# Side-chain changes in a minibinder against a BLUF domain-containing protein

The target was a BLUF domain-containing protein from Paracoccus sp.

Target sequence: MLTLCHVVLYRSVAVLPAESEAERDMIRRARIKNRDLSVTGFLHREYDVYYQWFEGPGEKINDLMTVITADPRHSGVDILHRAANQPRRFADWAMGHSTTEHTSLFDWASQANVSLRRINPVQILDFLTRQAESQRAASQT

Starting minibinder sequence: SIEEFVDDLMRAFVAYVLMGGDHITEWQAERLRELRREALEDGIDFEEVLRAAEERYAGYSEEDREALEDFLRRFDEYVREGRDVVDLLRS

Predicted complex (target, then binder):
């Protein structure tokens, strides 16, 4: 049966250079921490903007958001969606990761005739879900 | 290269249009000033910059294309006027 979670979708400005050693280290450490906290999710970087969904126990999600908001590796944190009692959607990912080398959120939104500034949380979640599905399929080859 | 120049301008534009000027990092500000120096020293042809950028944003909505074109033209204006290009991100 589905485990009910607290969920958060946010975006922020990434301080670390894309694909830098520092960024890779940050992601690796986040995966370890997320596993320990029963947190799952997906991180997408579009240019220097992060979009991240994560889900898990409410207390842990709230604590994690406090840490992220104070983290100097993000500039600004804009919470786009937050809800309780939601199904877990990224159970196989402690933190999935994609960039514009995989696919572009903006190109995807453009094909749907959606302005970059008006991409809503449902559309972003759908995009992240598709990235996770695509990466699962690629890893099976 | 023109492609790297455009790519870095797009990074600044995307952060600005989505998050606003209050969240622009010191790294992004410094990179934008580096682009100004490259434009002046390397003689970057701004019409080539516009053409290369247009290839990336041709599929964007009209609103987004207009905003990006305005940002790029203002960057060129600031470079030619000797203004601090970081001020683009505060207006």
């Amino acid at each position: 049966m589905l485990t009910l979670c607290h969920v958060v979708l946010y975006r922020s400005v990434a301080v670390l250079p894309a694909e830098s050693e520092a960024e890779r280290d940050m992601i690796r450490r986040a995966r370890i921490k997320n596993r320990d906290l029963s947190v799952t999710g997906f991180l997408h970087r579009e240019y220097d903007v992060y979009y991240q969904w994560f889900e898990g126990p409410g207390e842990k999600i709230n604590d994690l958001m406090t840490v992220i908001t104070a983290d100097p590796r993000h500039s600004g944190v804009d919470i786009l969606h937050r809800a309780a009692n939601q199904p877990r959607r990224f159970a196989d990912w402690a933190m999935g990761h994609s960039t514009t080398e995989h696919t572009s959120l903006f190109d995807w939104a453009s094909q749907a005739n959606v302005s970059l500034r008006r991409i809503n949380p449902v559309q972003i979640l759908d995009f992240l879900t598709r990235q996770a599905e695509s990466q699962r399929a690629a890893s099976q080859t | 290269s023109i492609e790297e120049f455009v790519d870095d301008l797009m990074r600044a534009f995307v952060a600005y249009v989505l998050m606003g000027g209050d969240h622009i990092t010191e790294w992004q500000a410094e990179r934008l000033r580096e682009l100004r120096r490259e434009a002046l020293e390397d003689g970057i042809d701004f019409e080539e910059v516009l053409r290369a950028a247009e290839e990336r944003y041709a599929g964007y909505s009209e609103e987004d294309r207009e905003a990006l074109e305005d940002f790029l033209r203002r960057f060129d204006e600031y470079v030619r006027e000797g203004r601090d290009v970081v001020d683009l991100l505060r207006s």

Every structure and effect described here was computed, and none rests on a binding measurement.

## 1. Asp64 to Glu

Changing Asp64 to Glu, in the binder's fourth helix, weakened predicted binding. Asp64 had rested against the target's Ser115 and Leu116, hydrogen bonding to the serine and the leucine backbone. Glu kept only the backbone bond, suggesting that the same charge on a longer side chain fitted this loop less well. Asp64 was retained.

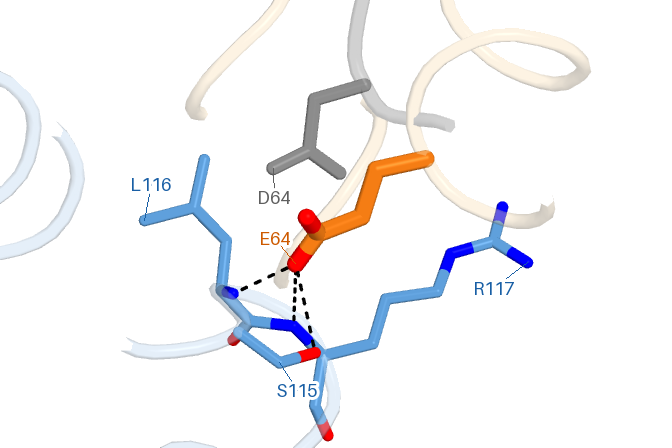
Asp64 to Glu beside target Ser115, Leu116 and Arg117, with the old side chain in gray, the new one in orange and target residues in blue. Each close-up shows one of several predicted models, with close polar atoms joined by dashes; the description keeps to bonds found in a majority of the models.

## 2. Asp64 to Trp

Replacing Asp64 with Trp was predicted to be deleterious. The variant could not be placed reliably on the target, so its contacts were unknown. A bulky indole probably could not reproduce the small carboxylate's hydrogen bonds, and the starting sequence remained the working design.

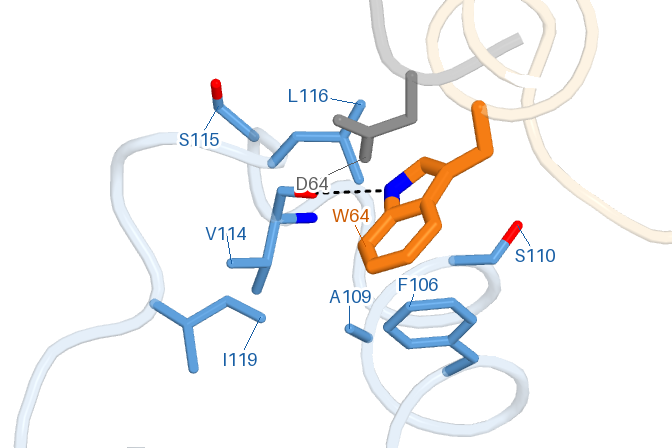
Asp64 to Trp, with target Phe106, Ser110, Ser115 and Leu116.

## 3. Tyr60 to Asn

Tyr60 to Asn, in the binder loop before the fourth helix, brought a large predicted loss. The tyrosine had lain against the target's Phe106 and Leu116, whereas the variant's binding arrangement was uncertain. Small, polar Asn was presumably a poor cover for this hydrophobic pair, and Tyr60 stayed.

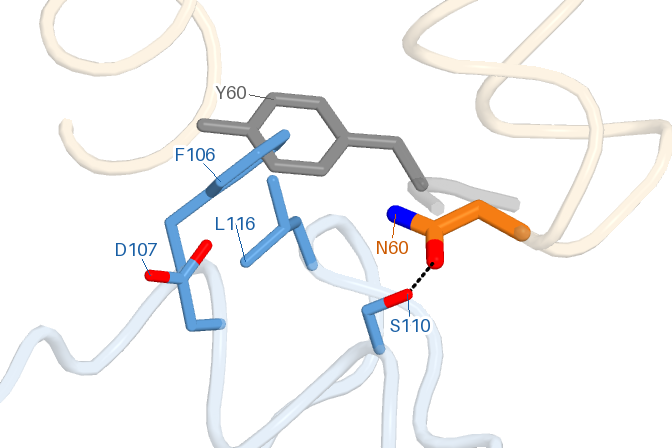
Tyr60 to Asn, with target Phe106, Asp107, Ser110 and Leu116.

## 4. Asp7 to Met

With Asp7 changed to Met in the binder's first helix, predicted binding was stronger. Asp had only grazed the target's Tyr47, while the longer, nonpolar Met packed against it. This added reach may have outweighed the loss of a hydrogen bond between binder Gln28 and target Asp48. Met7 entered the working design.

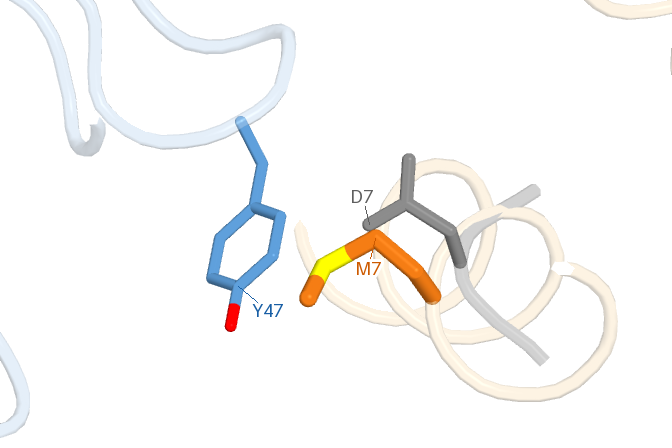
Asp7 to Met beside target Tyr47.

## 5. His23 to Ser

The loop change His23 to Ser made predicted binding much weaker. Histidine had packed against the target's Gly76; serine lacked this contact, although its backbone hydrogen bonded to target Ser75. Binder Tyr57 and Ser61 also lost their contacts with target Tyr47 and Ser115, so the ring may have helped seat the binder as a whole. His23 was kept.

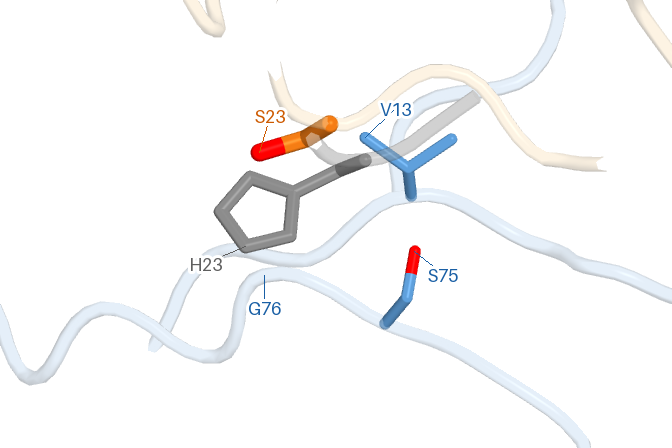
His23 to Ser, with target Val13, Ser75 and Gly76.

## 6. Ala15 to Gln

Ala15 to Gln, in the first helix, yielded a predicted gain. Alanine had scarcely reached the target's strand residues Val13 and Val49, but glutamine was long enough to pack on Val13. Binder His23 and Trp27 also gained contacts nearby, while binder Val14 and Leu18 each lost one. Closer packing around Val13 plausibly explained the result, and Gln15 was carried forward.

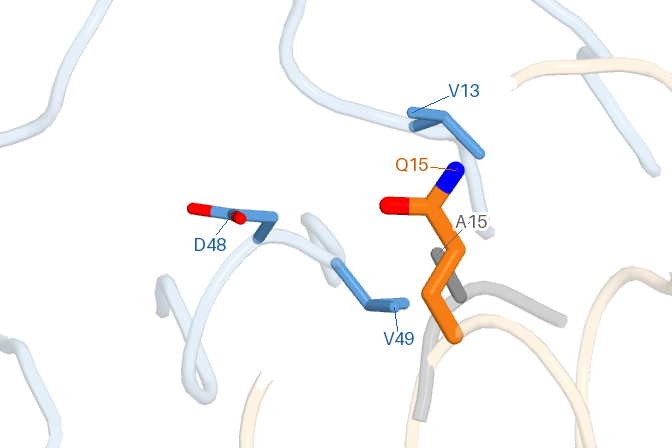
Ala15 to Gln, with target Val13, Asp48 and Val49.

## 7. Val14 to Lys and Gln15 to Lys

Together, Val14 to Lys and Gln15 to Lys were predicted to be strongly deleterious. Lys14 still touched the target's Tyr47 and Phe106, but brought a charge to this aromatic patch. Lys15 left target Val13 for Tyr47 and a salt bridge with Asp48. The binder shifted, and its Arg11 lost its own bridge to Asp48, so one ion pair had merely replaced another. The two effects could not be separated, and neither lysine was kept.

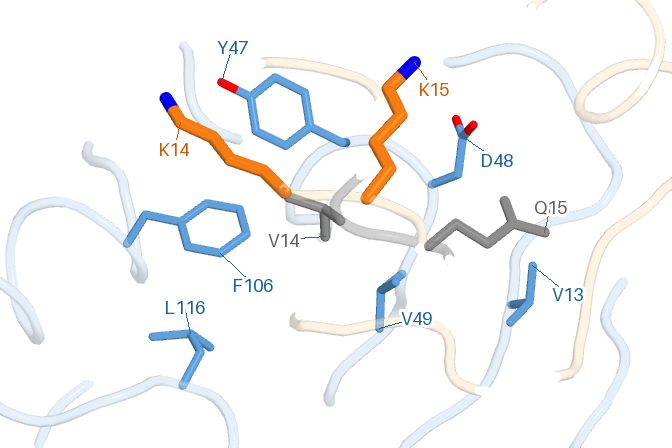
Val14 to Lys and Gln15 to Lys, with target Val13, Tyr47, Asp48 and Phe106.

## 8. Gln15 to Asp

A large predicted loss followed the change of Gln15 to Asp. The packing on target Val13 disappeared, and the new carboxylate lay against target Asp48. Repulsion between the two acids was a likely cause, and Gln15 remained.

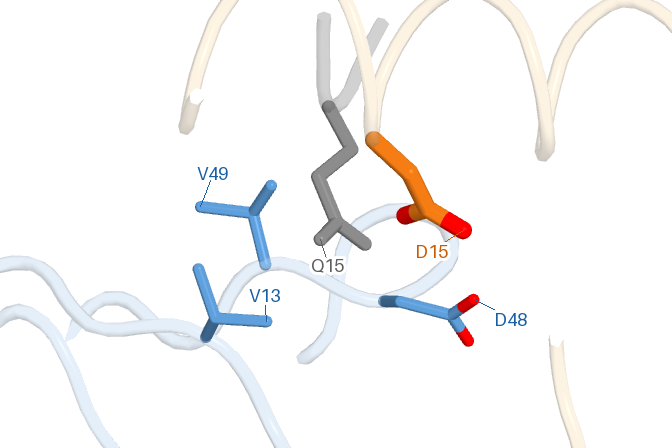
Gln15 to Asp, with target Val13, Asp48 and Val49.

## 9. Met7 to Glu and Leu32 to Ala

Combining Met7 to Glu with Leu32 to Ala strengthened predicted binding. Glu7 preserved the packing on target Tyr47 and added a hydrogen bond to it, pairing a long side chain with a polar tip. Position 32, in the second helix, made no lasting target contact as either residue. Binder Leu18 and Glu63 also came to pack on target Arg117. Both changes joined the working design, with their separate contributions unresolved.

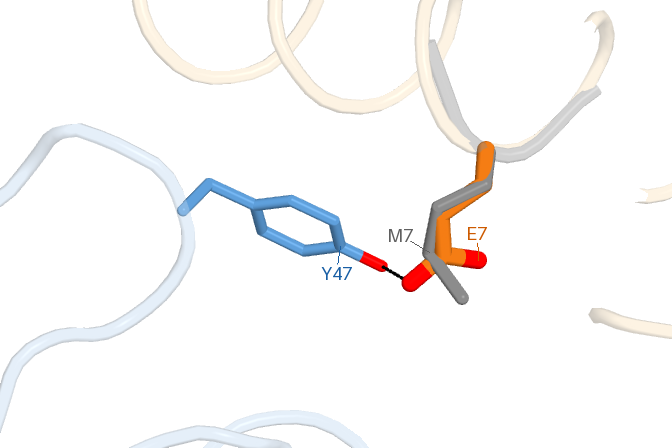
Met7 to Glu beside target Tyr47.

## 10. Arg31 to Glu and Asp64 to Asn

Predicted binding was far weaker with Arg31 changed to Glu and Asp64 to Asn. Neither residue at position 31, in the second helix, held a persistent target contact. Neutral Asn64 gave up the aspartate's hydrogen bond to target Ser115 and the salt bridge it had by then formed with Arg117, gaining contacts with Phe106, Ser110 and the Val114 backbone. Losing that charge may have mattered, although the paired changes left this open. Both were discarded.

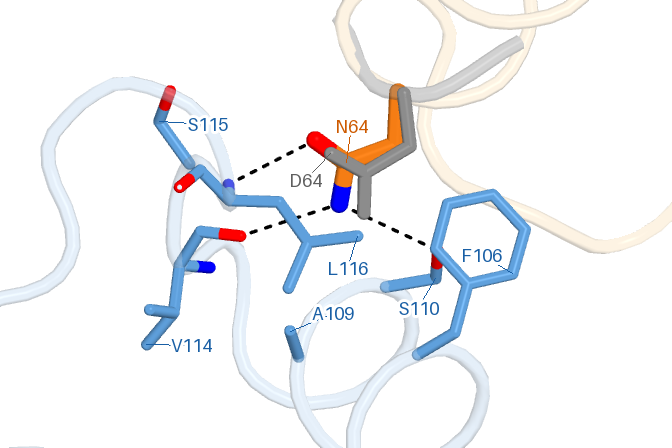
Asp64 to Asn, with the earlier binder superimposed on the new pose, near target Phe106, Ser110, Val114, Ser115 and Leu116.

## 11. Tyr57 to Gln

Tyr57 to Gln, in the third helix, caused a large predicted loss. The tyrosine had hydrogen bonded to target Tyr47, which the shorter glutamine apparently could not reach. Binder Tyr60 also lost contact with target Asp107 and Ser110, suggesting that Tyr57 helped position its neighbour. The working design kept Tyr57.

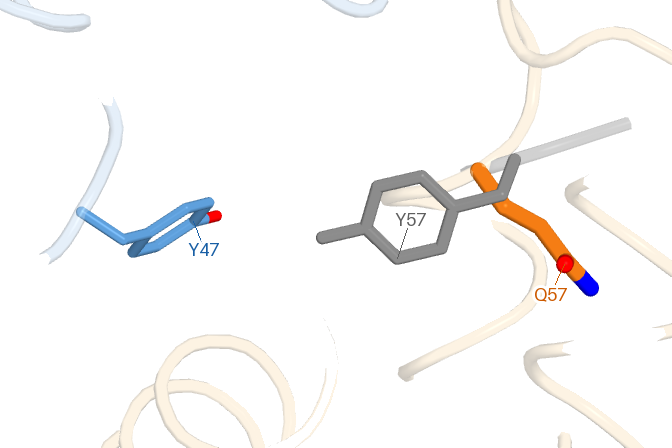
Tyr57 to Gln beside target Tyr47.

## 12. Gln15 to Ala and Ala32 to Leu

Reverting Gln15 to Ala and Ala32 to Leu was predicted to be deleterious. Ala15 lost the packing on target Val13 and only brushed Val49, while position 32 still had no stable target contact. This agreed with round 6, though Leu32 could also have contributed. Gln15 and Ala32 stayed.

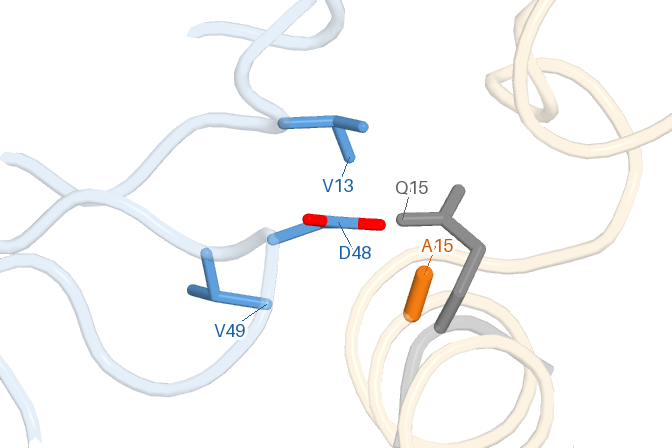
Gln15 to Ala, with target Val13, Asp48 and Val49.

## 13. Arg31 to Glu

On its own, Arg31 to Glu weakened predicted binding. Neither side chain engaged the target consistently, so contacts did not explain the result. The predicted loss was smaller than in round 10, implying that Asn64 had added to the cost there. Arg31 was retained.

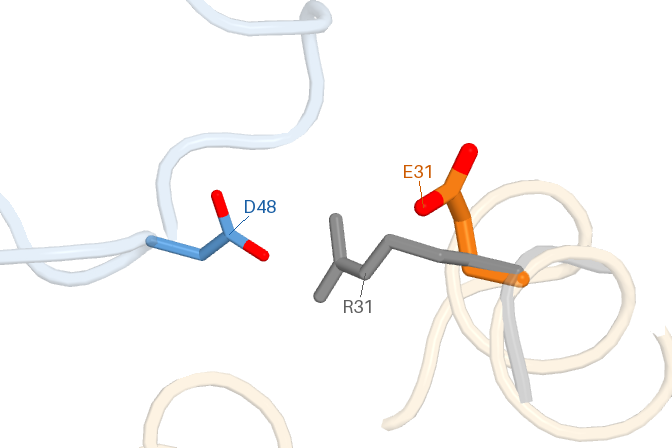
Arg31 to Glu, shown with target Asp48.

## 14. Glu63 to Phe

Changing Glu63 to Phe, in the fourth helix, left predicted binding much weaker. Glutamate had formed salt bridges with the target's Arg117 and Arg118, along with packing and a backbone hydrogen bond to Arg117. Phenylalanine only rested on target Ser115. This basic loop appeared to need an acidic partner, and Glu63 remained.

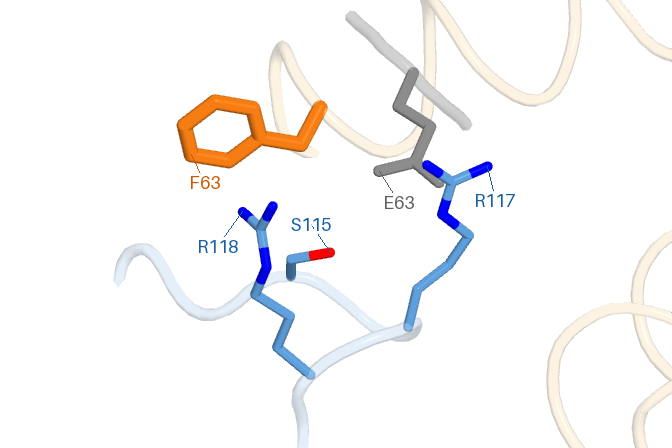
Glu63 to Phe, with target Ser115, Arg117 and Arg118.

## 15. Trp27 to Arg

Trp27 to Arg, in the second helix, was predicted to be beneficial. Tryptophan had packed on target Pro17. Arginine kept that contact, hydrogen bonded to the backbone of target Ala14, Val15 and Leu16, and formed a salt bridge with Asp48. The guanidinium group's several donors probably suited this loop well enough to offset the like charge of nearby target Arg45. Arg27 was adopted.

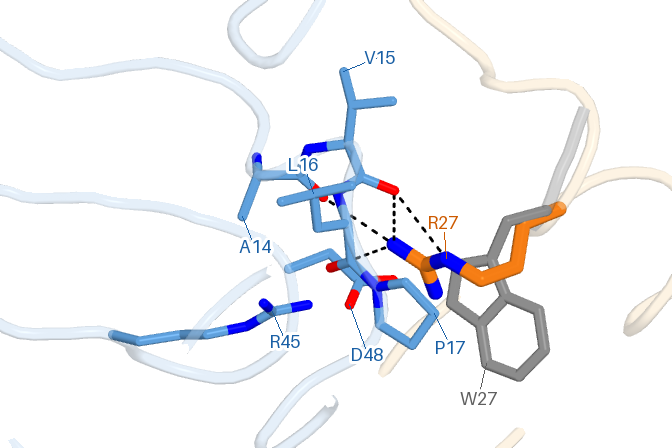
Trp27 to Arg, with target Ala14, Val15, Leu16, Pro17, Arg45 and Asp48.

## 16. Arg27 to Gly

Arg27 to Gly produced a large predicted loss. Glycine made none of the arginine's contacts, and binder Leu18 also parted from target Phe106 and Arg117. The missing polar network was a likely cause, perhaps compounded by glycine's tendency to loosen helices. Arg27 stayed in the working design.

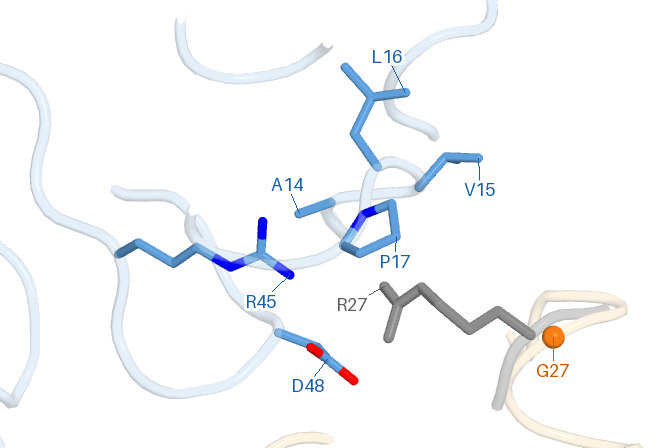
Arg27 to Gly, with target Ala14, Val15, Leu16, Pro17, Arg45 and Asp48.

## 17. Met19 to Arg and Ser61 to Asn

The pairing of Met19 to Arg with Ser61 to Asn was predicted to be strongly deleterious. Met19, in the first helix, had nestled among the target's Arg11, Ser12, Val13, Val49 and Gly76. Arginine kept only the Arg11 and Val13 contacts and, although it formed a salt bridge with target Asp78, placed its charge near that of Arg11. In the binder loop, Asn61 traded serine's packing on target Ser115 for hydrogen bonds to Ser110 and the Val114 backbone. Either change could have been responsible, and neither was kept.

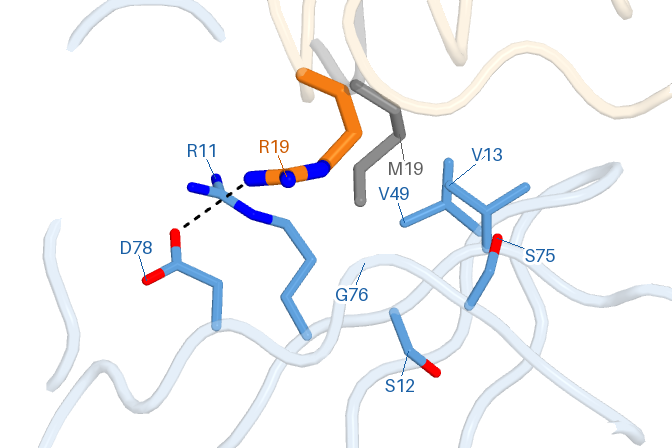
Met19 to Arg, with target Arg11, Ser12, Val13, Val49, Gly76 and Asp78.

## The resulting design

The best design emerged from round 15 and differed from the start at Glu7, Gln15, Arg27 and Ala32. Its interface was modelled with confidence, and its predicted binding was much stronger than that of the starting sequence.

Final minibinder sequence: SIEEFVEDLMRAFVQYVLMGGDHITERQAERARELRREALEDGIDFEEVLRAAEERYAGYSEEDREALEDFLRRFDEYVREGRDVVDLLRS

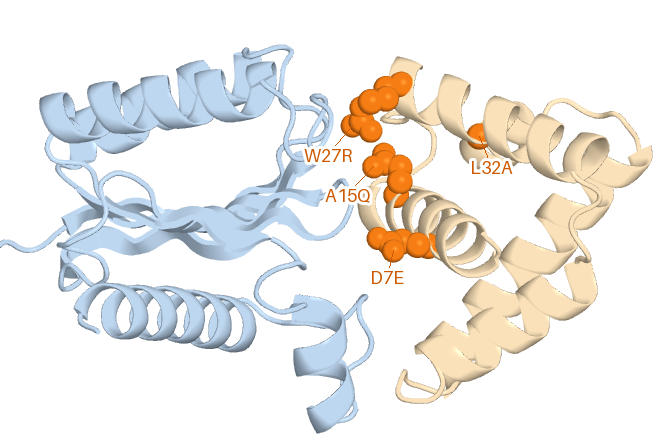
The final complex, with the target in pale blue, the binder in pale orange and side chains that differ from the start as orange spheres.

## What the predictions favored

The predictions favored hydrophobic cover for the target's Phe106 and Leu116, supplied by binder Tyr60 and Leu18, with Val14 spanning Phe106 and Tyr47. The target loop from Ser115 to Arg118 was best met by acids: Glu63 for the two arginines and a short Asp64 for Ser115, the Leu116 backbone and Arg117.

Around target Tyr47 and Asp48, the favored binder residues were Tyr57 as a hydrogen-bond partner and Arg11 and Arg27 as counter-charges, the latter also bonding to the backbone from Ala14 to Leu16. A longer side chain than Asp was preferred at position 7, although the Glu7 contact was not prominent in the final model. Near target Val13 and Gly76, the best design packed uncharged Gln15 and Met19 together with the ring of His23.

The predictions argued against small replacements at binder positions 23, 27 and 60, Gln at 57, an acid at 15 or 31, Phe at 63 and anything larger than Asp among the residues tried at 64. Positive charges at 14, 15 and 19 were disfavored only within paired changes, and those rounds showed that a new salt bridge did not guarantee a predicted gain when existing contacts were displaced.